Nanobody variants against a DUF4258 domain-containing protein

The target is a DUF4258 domain-containing protein from Bacillota, possibly one domain of a longer chain.

Target sequence: MNIVDIRNAITKCPIEYSAHCFKRMLERGITRANVIECINNGEIIEDYPLQVENKSAESFPSCLILGMRVADNTQIHVVVGYNGYKLLIISVYYPDLEHWSEDYKTRRK

Starting nanobody (VHH, 124 residues): QVQLQESGGGLVQAGGSLRLSCTTSGFTSGLLPDSWFRQAPGEEREFVGEISLAGGSTRYADSVKGRFTISRDNAKNTFYLQMNSLKTEDTAVYYCARGDVIYGSGSVSEYDPWGQGTQVTVSS

Predicted starting complex, target first:
């Protein structure tokens, strides 16, 4: 996956959020607008393509995007699935420095 | 929606082995960890261990290190808990759960959804 395809998908495809993702966004104070900002200003820092197989509606290639909420420059991780037909927001959270490098791009050992 | 279903629980003698399975359905991502927790009567759920494909790693609670092993079969959308050298204090309801952060502390608040649980009873 590349970030340009995901940004284009925001304007061309349905965007779905799971009920779990919405619940956590509410608890964390992250809005749908914040998610869109992060995708538009962010970068893919990890990629997880599925193995070669018959893909189902239940399985999507996914990636981890590091982006920022524009209002306060807070860095946010967005886990996104994209199958060419719809964009699914899987998880949205604030990374921490205990588990991530200072730039939030690399997992700490 | 992601759904998780445990199987493989039962009664086993101390020193024995048991393998639990967790089948996932619905949308999935290998970036998020797949985890096992357990809950003994009157206690809080405690972290047992988890596997992350993106990190290529497993991690375990100290109380089970060297005895329990987590593995995944992506073709079957299933991950496993192999429990060896079982002790009576391993008696609990075992839950599988999906993490909702890539790499967290193992707190129950970092996991959703959860399976319904499967009972493991270790007799002396």

The site on the target includes a basic helical patch (His20, Lys23, Arg24, Arg28), a largely hydrophobic set of strand residues (Tyr48, Leu64, Val79, Leu88, Ile90, Tyr93), and loops bearing Leu50, Phe60, His99, Trp100 and Arg107. The starting binder meets the strands with CDR1 and CDR3, and CDR3 also reaches the basic patch. Residues are numbered sequentially along each chain, without an antibody numbering scheme. All structures, and all judgments of whether binding rises, falls or holds, are computed rather than measured. Each mutant is compared with the template, the best design up to that point.

For the S57R mutant, predicted affinity rises relative to the starting design. Ser57 in CDR2 has no stable contact with the target, whereas arginine lies against target Arg107. Neighbouring positive charges are normally unfavorable, but arginines can stack, and the added packing may outweigh the repulsion. Binder Tyr103 also gains a backbone hydrogen bond to target Trp100. This mutant becomes the template.

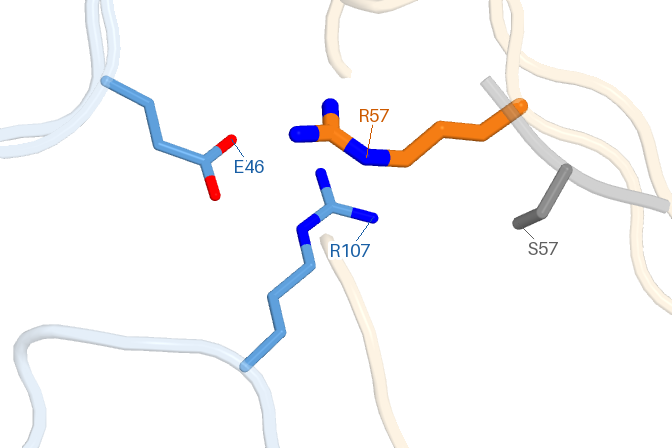
S57R near target Glu46 and Arg107, with the old side chain in gray, the new one in orange and target residues in blue. In every panel, a dashed line is a polar contact in that particular model; the text counts only contacts that most of the models share.

Adding L31A+L53M should make binding tighter. In CDR1, alanine keeps the contact of Leu31 with target Tyr48 but gives up Ser62 and Cys63. In CDR2, Leu53 rests on target Tyr48, while methionine only grazes Gln51. Binder Thr28 gains a main-chain hydrogen bond with target Phe60, and binder Leu32 reaches target Ile90 and Ser91, although binder Ser29 loses contacts. A smaller residue 31 may let CDR1 settle more closely. Both replacements are kept.

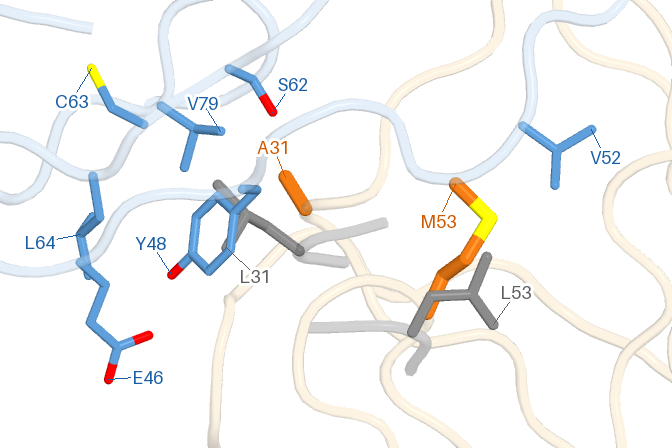
L31A+L53M with nearby target residues, including Tyr48, Ser62, Cys63 and Leu64.

Once A31I+M53H is introduced, the nanobody is predicted to be a far weaker binder. Ile31 extends beyond target Tyr48 to Leu64 and Val79, and His53 loses the marginal contact with target Gln51. Binder Leu32 leaves target Ile90 and Ser91, and binder Thr28 loses its backbone bond to target Glu58. Bulk at position 31 may buy local packing at its neighbours' expense. The template stands.

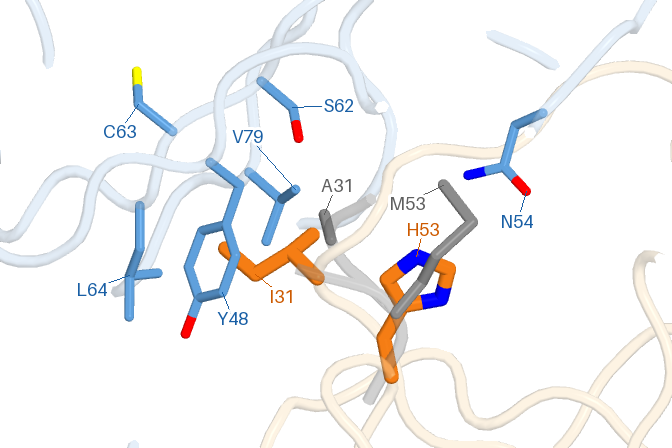
A31I+M53H with target residues including Tyr48, Leu64 and Val79.

When T28I+G30F is introduced, modelled binding is weakened. In CDR1, Thr28 pairs its backbone with those of target Glu58 and Phe60, whereas isoleucine merely brushes this loop. Phe30 reaches target Gln51, where glycine has no lasting contact, but binder Ile102 loses its hold on target Leu64 and Val79. The lost backbone pairing may outweigh the new aromatic contact, and the pair is dropped.

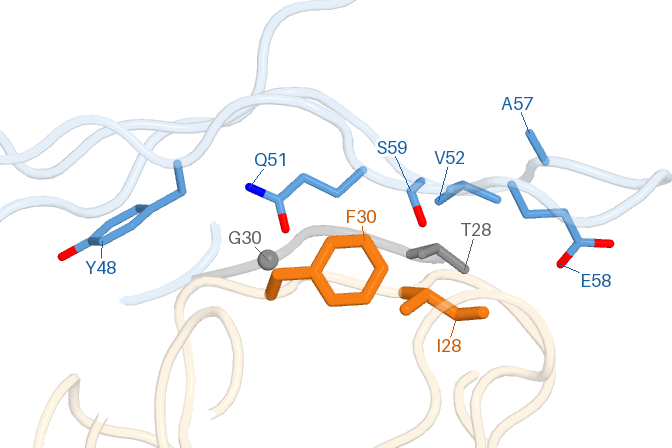
T28I+G30F with target residues including Gln51, Glu58 and Ser59.

Per the model, I102P probably leaves affinity about the same. Ile102 in CDR3 contacts target Tyr48, Leu64, Val79, Tyr93 and Trp100. Proline retains only Val79 and Tyr93 of these, and its backbone hydrogen bond goes to target Arg107 instead of Tyr93. A stiffer loop may compensate for the smaller contact surface. The template keeps isoleucine.

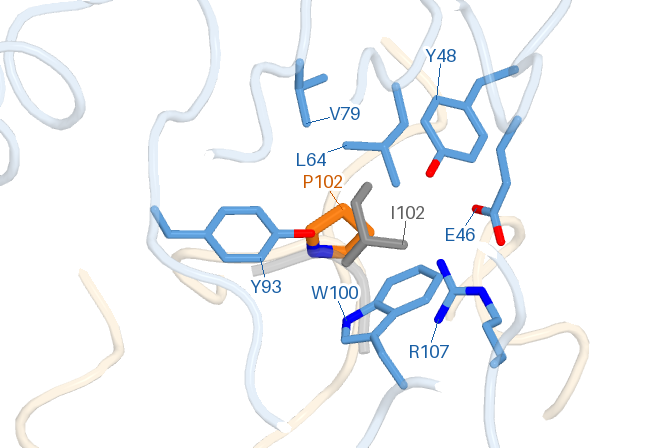
I102P with target residues including Val79, Tyr93, Trp100 and Arg107.

For the R57E+D100H mutant, computed affinity falls. Glu57 exchanges the approach to target Arg107 for a salt bridge with target Lys109. In CDR3, Asp100 forms salt bridges with target Arg24 and Arg28; histidine still touches both but lacks the negative charge. The new ion pair apparently fails to repay the loss at the basic patch, and neither replacement is retained.

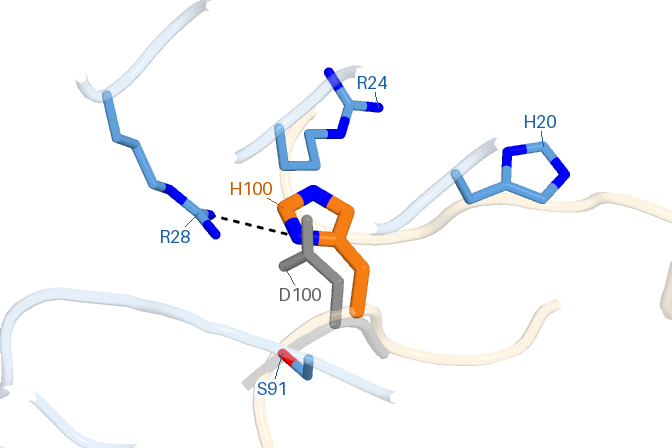
D100H beside target His20, Arg24, Arg28 and Ser91.

Adding M53P should make binding weaker. Methionine and proline both only skim target Gln51, so their own contacts explain little. The adjacent binder Ala54 loses its packing against target Tyr48, and binder Tyr103 loses hydrogen bonds, suggesting that proline distorts CDR2 and its surroundings. Met53 stays.

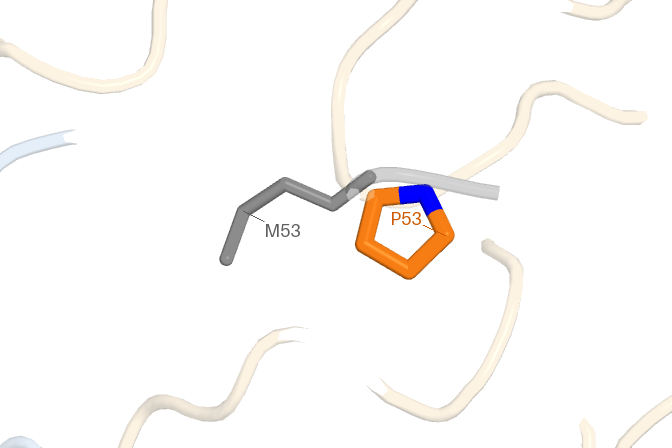
M53P, with no target residue close enough to be drawn.

With T28D+G104Y, the nanobody is expected to become a much weaker binder. Asp28 loses the backbone pairing with target Glu58 and Phe60 and brings a negative charge near that glutamate. Tyr104 in CDR3 keeps glycine's backbone bond to target His99, with no new contact for its ring. Binder Ile102 also loses its backbone bond to target Tyr93. The loss at position 28 echoes the mutant containing T28I, though either replacement could contribute. The template is unchanged.

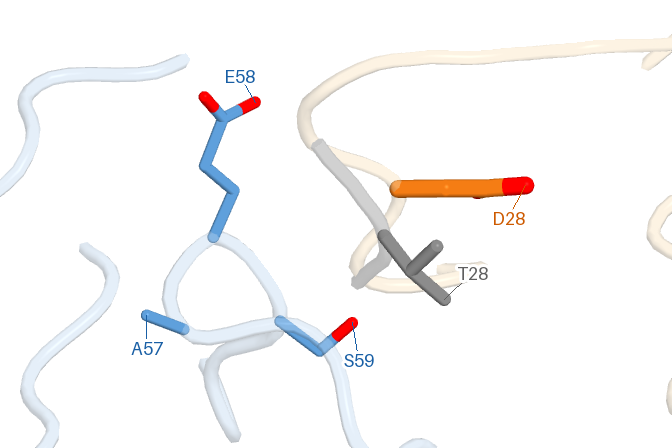
T28D beside target Ala57, Glu58 and Ser59.

When G30F+Y103V is introduced, predicted binding improves. Phe30 lies against target Leu50 and Asn54, using a surface that glycine leaves free. In CDR3, valine gives up the hydrogen bonds of Tyr103 to target Trp100 and Arg108 but preserves packing with His99, Trp100 and Arg107. Binder Ser29 regains its bond to target Ser62, while binder Phe27 loses some packing. The result suggests that Phe30 is not the main liability in T28I+G30F. Both replacements enter the template.

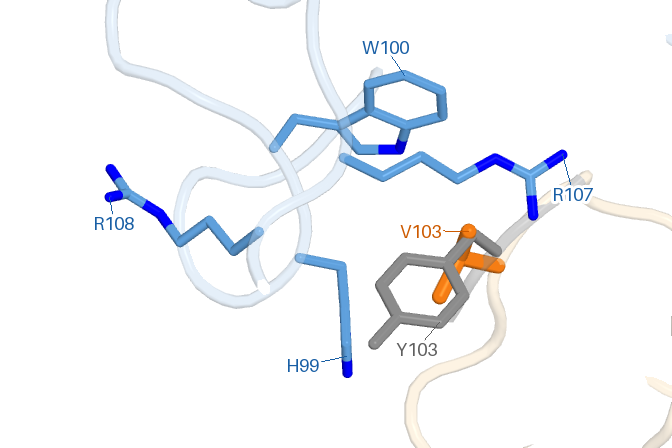
Y103V beside target His99, Trp100, Arg107 and Arg108.

According to the model, V101W+V103Y probably lowers affinity sharply. In the template, binder Val101 sits on target Tyr93, and binder Val103 on target His99, Trp100 and Arg107. The mutant cannot be placed reliably, so its contacts are unknown. Because earlier templates accommodate Tyr103, the bulky tryptophan is the likelier cause. Both valines remain.

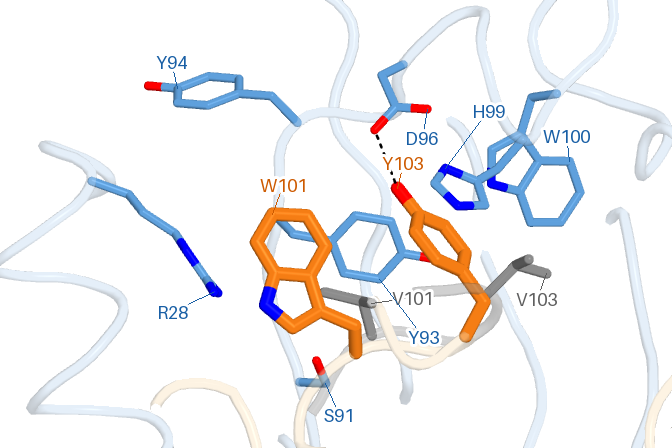
V101W+V103Y with target residues including Tyr93, His99 and Trp100.

For the S52G+D100P mutant, predicted affinity falls steeply. The pair removes the CDR2 serine that hydrogen-bonds to target Arg107 and the aspartate that engages target His20, Arg24, Arg28 and Ser91. No dependable bound structure emerges. Proline lacks both the charge and the backbone NH of aspartate, a plausible source of damage. The pair is discarded.

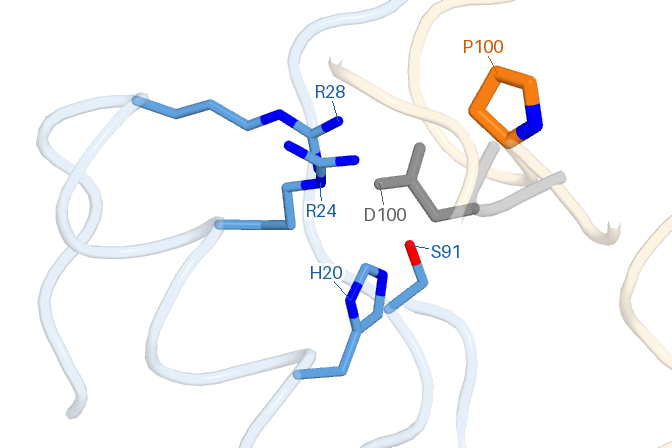
D100P laid onto the template's pose, beside target His20, Arg24, Arg28 and Ser91.

Adding S52T should loosen binding. Threonine retains a hydroxyl group, yet the hydrogen bond to target Arg107 disappears, perhaps because the extra methyl group reorients it. Binder Val103 also leaves target Trp100, and a new salt bridge from binder Asp112 to target Lys23 apparently does not compensate. Ser52 is retained.

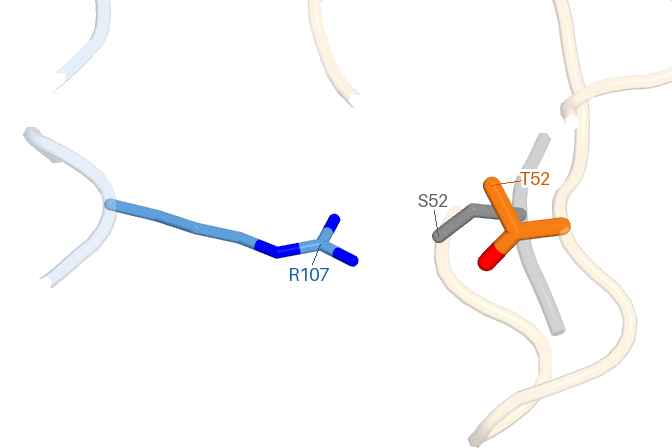
S52T beside target Arg107.

Once F30L+A31K is introduced, the nanobody is modelled as a far weaker binder. Leu30 keeps target Asn54 but trades Leu50 for Ala57. Lys31 keeps target Tyr48 and adds a salt bridge to Glu58, while binder Thr28 and Ser29 lose their hydrogen bonds to target Phe60 and Ser62, respectively. As in A31I+M53H, a larger residue 31 accompanies what appears to be poorer seating of CDR1. The template stands.

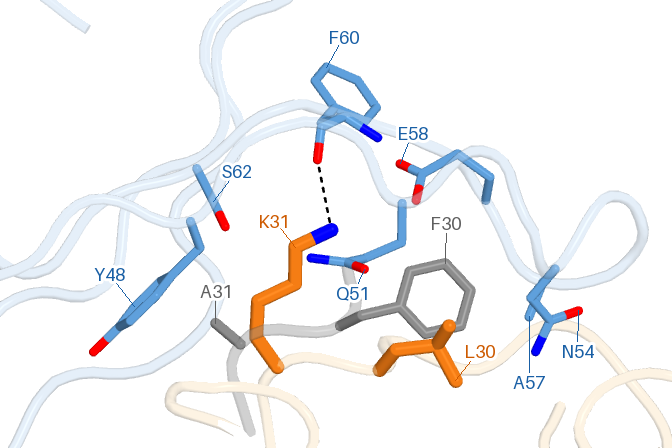
F30L+A31K with target residues including Tyr48, Asn54, Ala57 and Glu58.

When V103A+G104H is introduced, computed binding is greatly weakened. Ala103 still meets target His99 and Trp100 but no longer reaches Arg107, and His104 simply preserves the backbone bond to target His99. These modest changes do not fully explain the large effect; losing glycine's flexibility may add to it. Neither replacement is kept.

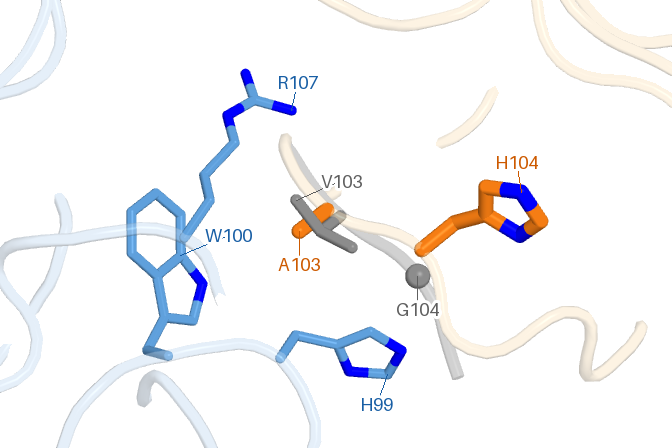
V103A+G104H beside target His99, Trp100 and Arg107.

Per the model, D100H+V103E probably lowers affinity by a wide margin. His100 loses the salt bridges to target Arg24 and Arg28 and the hydrogen bond to His20. Glu103 gains a salt bridge to target Arg107 but leaves Trp100, and the binder shifts on the target. Again, a new ion pair elsewhere seems no substitute for binder Asp100. The template is unchanged.

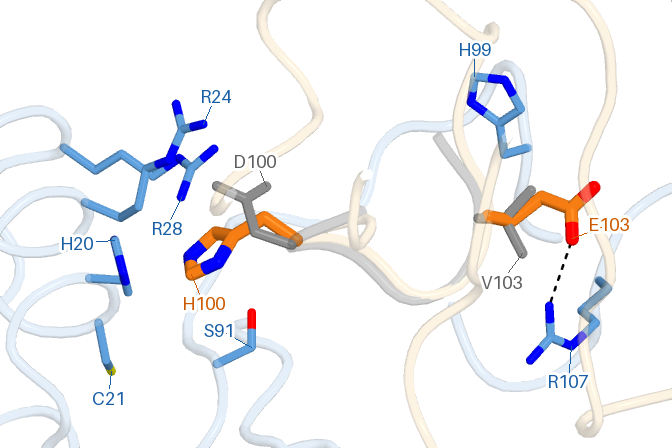
D100H+V103E with target residues including His20, Arg24, Arg28 and Arg107.

For the S29M+V103A mutant, expected affinity drops sharply. In CDR1, methionine keeps the contact with target Ile90 but loses serine's hydrogen bond to target Ser62, and binder Thr28 loses its bond to target Phe60. Ala103 hardly reaches target His99 and Trp100, which valine covers. Both binder loops appear to lose their grip, and the pair is dropped.

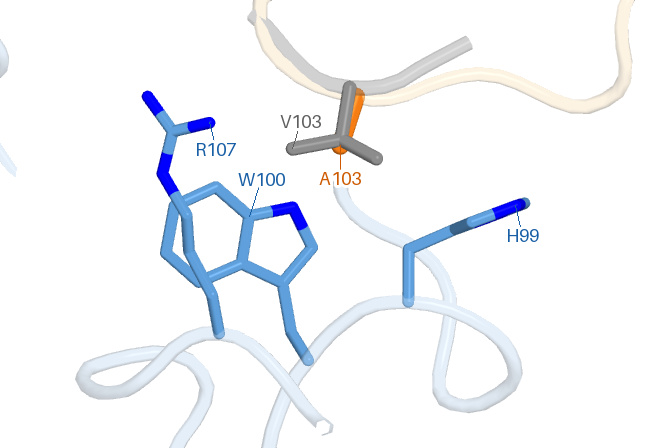
V103A beside target His99, Trp100 and Arg107.

Adding I102P+Y111H should make binding tighter. Pro102 again narrows its packing to target Val79 and Tyr93 and bonds through its backbone to Arg107. At CDR3 position 111, tyrosine and histidine alike only graze target Arg24. Elsewhere, binder Gln1 gains a hydrogen bond to the backbone of target Ala19, and binder Phe27 gains packing with target Phe60 and Leu88. Since I102P alone is neutral in an earlier template, the benefit may come from His111, the combination or the changed background. Both replacements are carried forward.

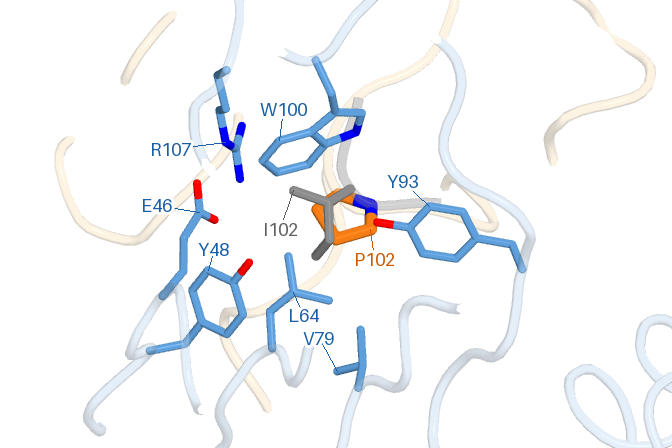
I102P among target residues including Tyr48, Val79, Tyr93 and Arg107.

With F30L+S105N, the nanobody is predicted to bind far more weakly. Leu30 keeps target Gln51 but loses the contact that phenylalanine makes with Leu50. In CDR3, Asn105 turns a glancing contact with target His99 into a hydrogen bond, while binder Asp100 loses packing against target Arg24. Both mutants containing F30L lose target Leu50, which suggests that the aromatic ring matters. The template stands.

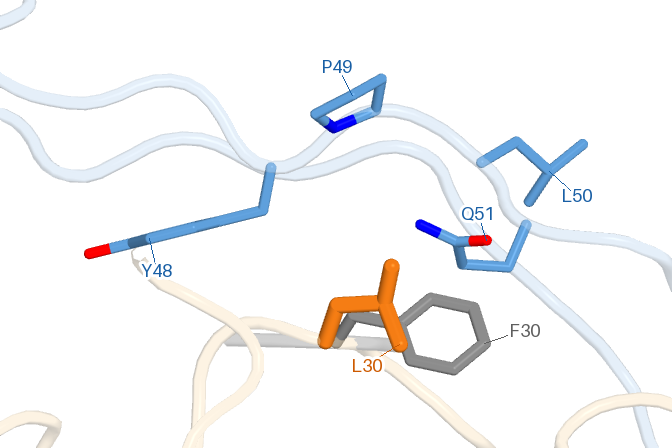
F30L beside target Tyr48, Pro49, Leu50 and Gln51.

When P113K is introduced, modelled binding is weakened. Neither residue makes a stable target contact from this position at the end of CDR3, so the effect is presumably indirect. Binder Asp100 and Val103 lose packing with target Arg24 and Arg107, respectively, consistent with proline supporting the shape of the loop. Pro113 stays.

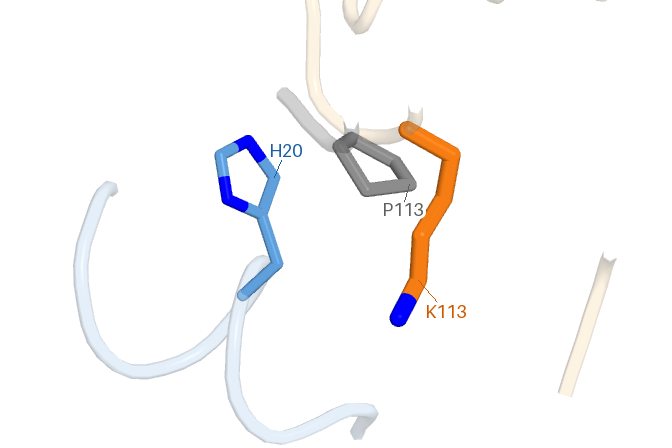
P113K near target His20.

The best design of the series carries G30F+L31A+L53M+S57R+I102P+Y103V+Y111H. It is predicted to bind far better than the starting design, and its interface is modelled with confidence.

Final sequence: QVQLQESGGGLVQAGGSLRLSCTTSGFTSFALPDSWFRQAPGEEREFVGEISMAGGRTRYADSVKGRFTISRDNAKNTFYLQMNSLKTEDTAVYYCARGDVPVGSGSVSEHDPWGQGTQVTVSS

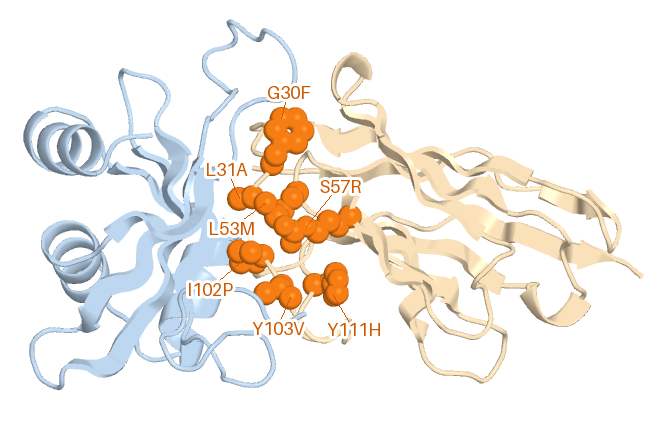
The whole final complex, with the target in pale blue, the binder in pale orange and side chains that differ from the start as orange spheres.

The predictions favor a CDR1 that fits closely along the target's strands and adjoining loops. Hydrophobic binder Phe27 and Leu32 cover the area around target Ile90, binder Thr28 pairs with the backbone of target Glu58 and Phe60, and the small, polar binder Ser29 bonds to target Ser62. An aromatic residue at binder position 30 appears to suit target Leu50, and a small one at 31 to suit target Tyr48.

In CDR3, the predictions favor aspartate at 100 facing the target's basic patch, supported by binder Asp112. Compact hydrophobic residues suit binder positions 101 to 103, against target Val79, Tyr93, His99 and Trp100, with valine the preferred size at 103. In CDR2, Ser52 and Arg57 are favored near target Arg107.

Replacements to avoid are those that remove the charge at binder position 100, enlarge 31, 101 or 104, trim 103 to alanine, disturb the backbone pairing at 28, put proline at 53 or remove it from 113. Many of these preferences rest on paired replacements and remain inferences. Across the series, a new salt bridge or hydrogen bond does not by itself ensure better predicted binding, particularly when the loops lose existing contacts in exchange.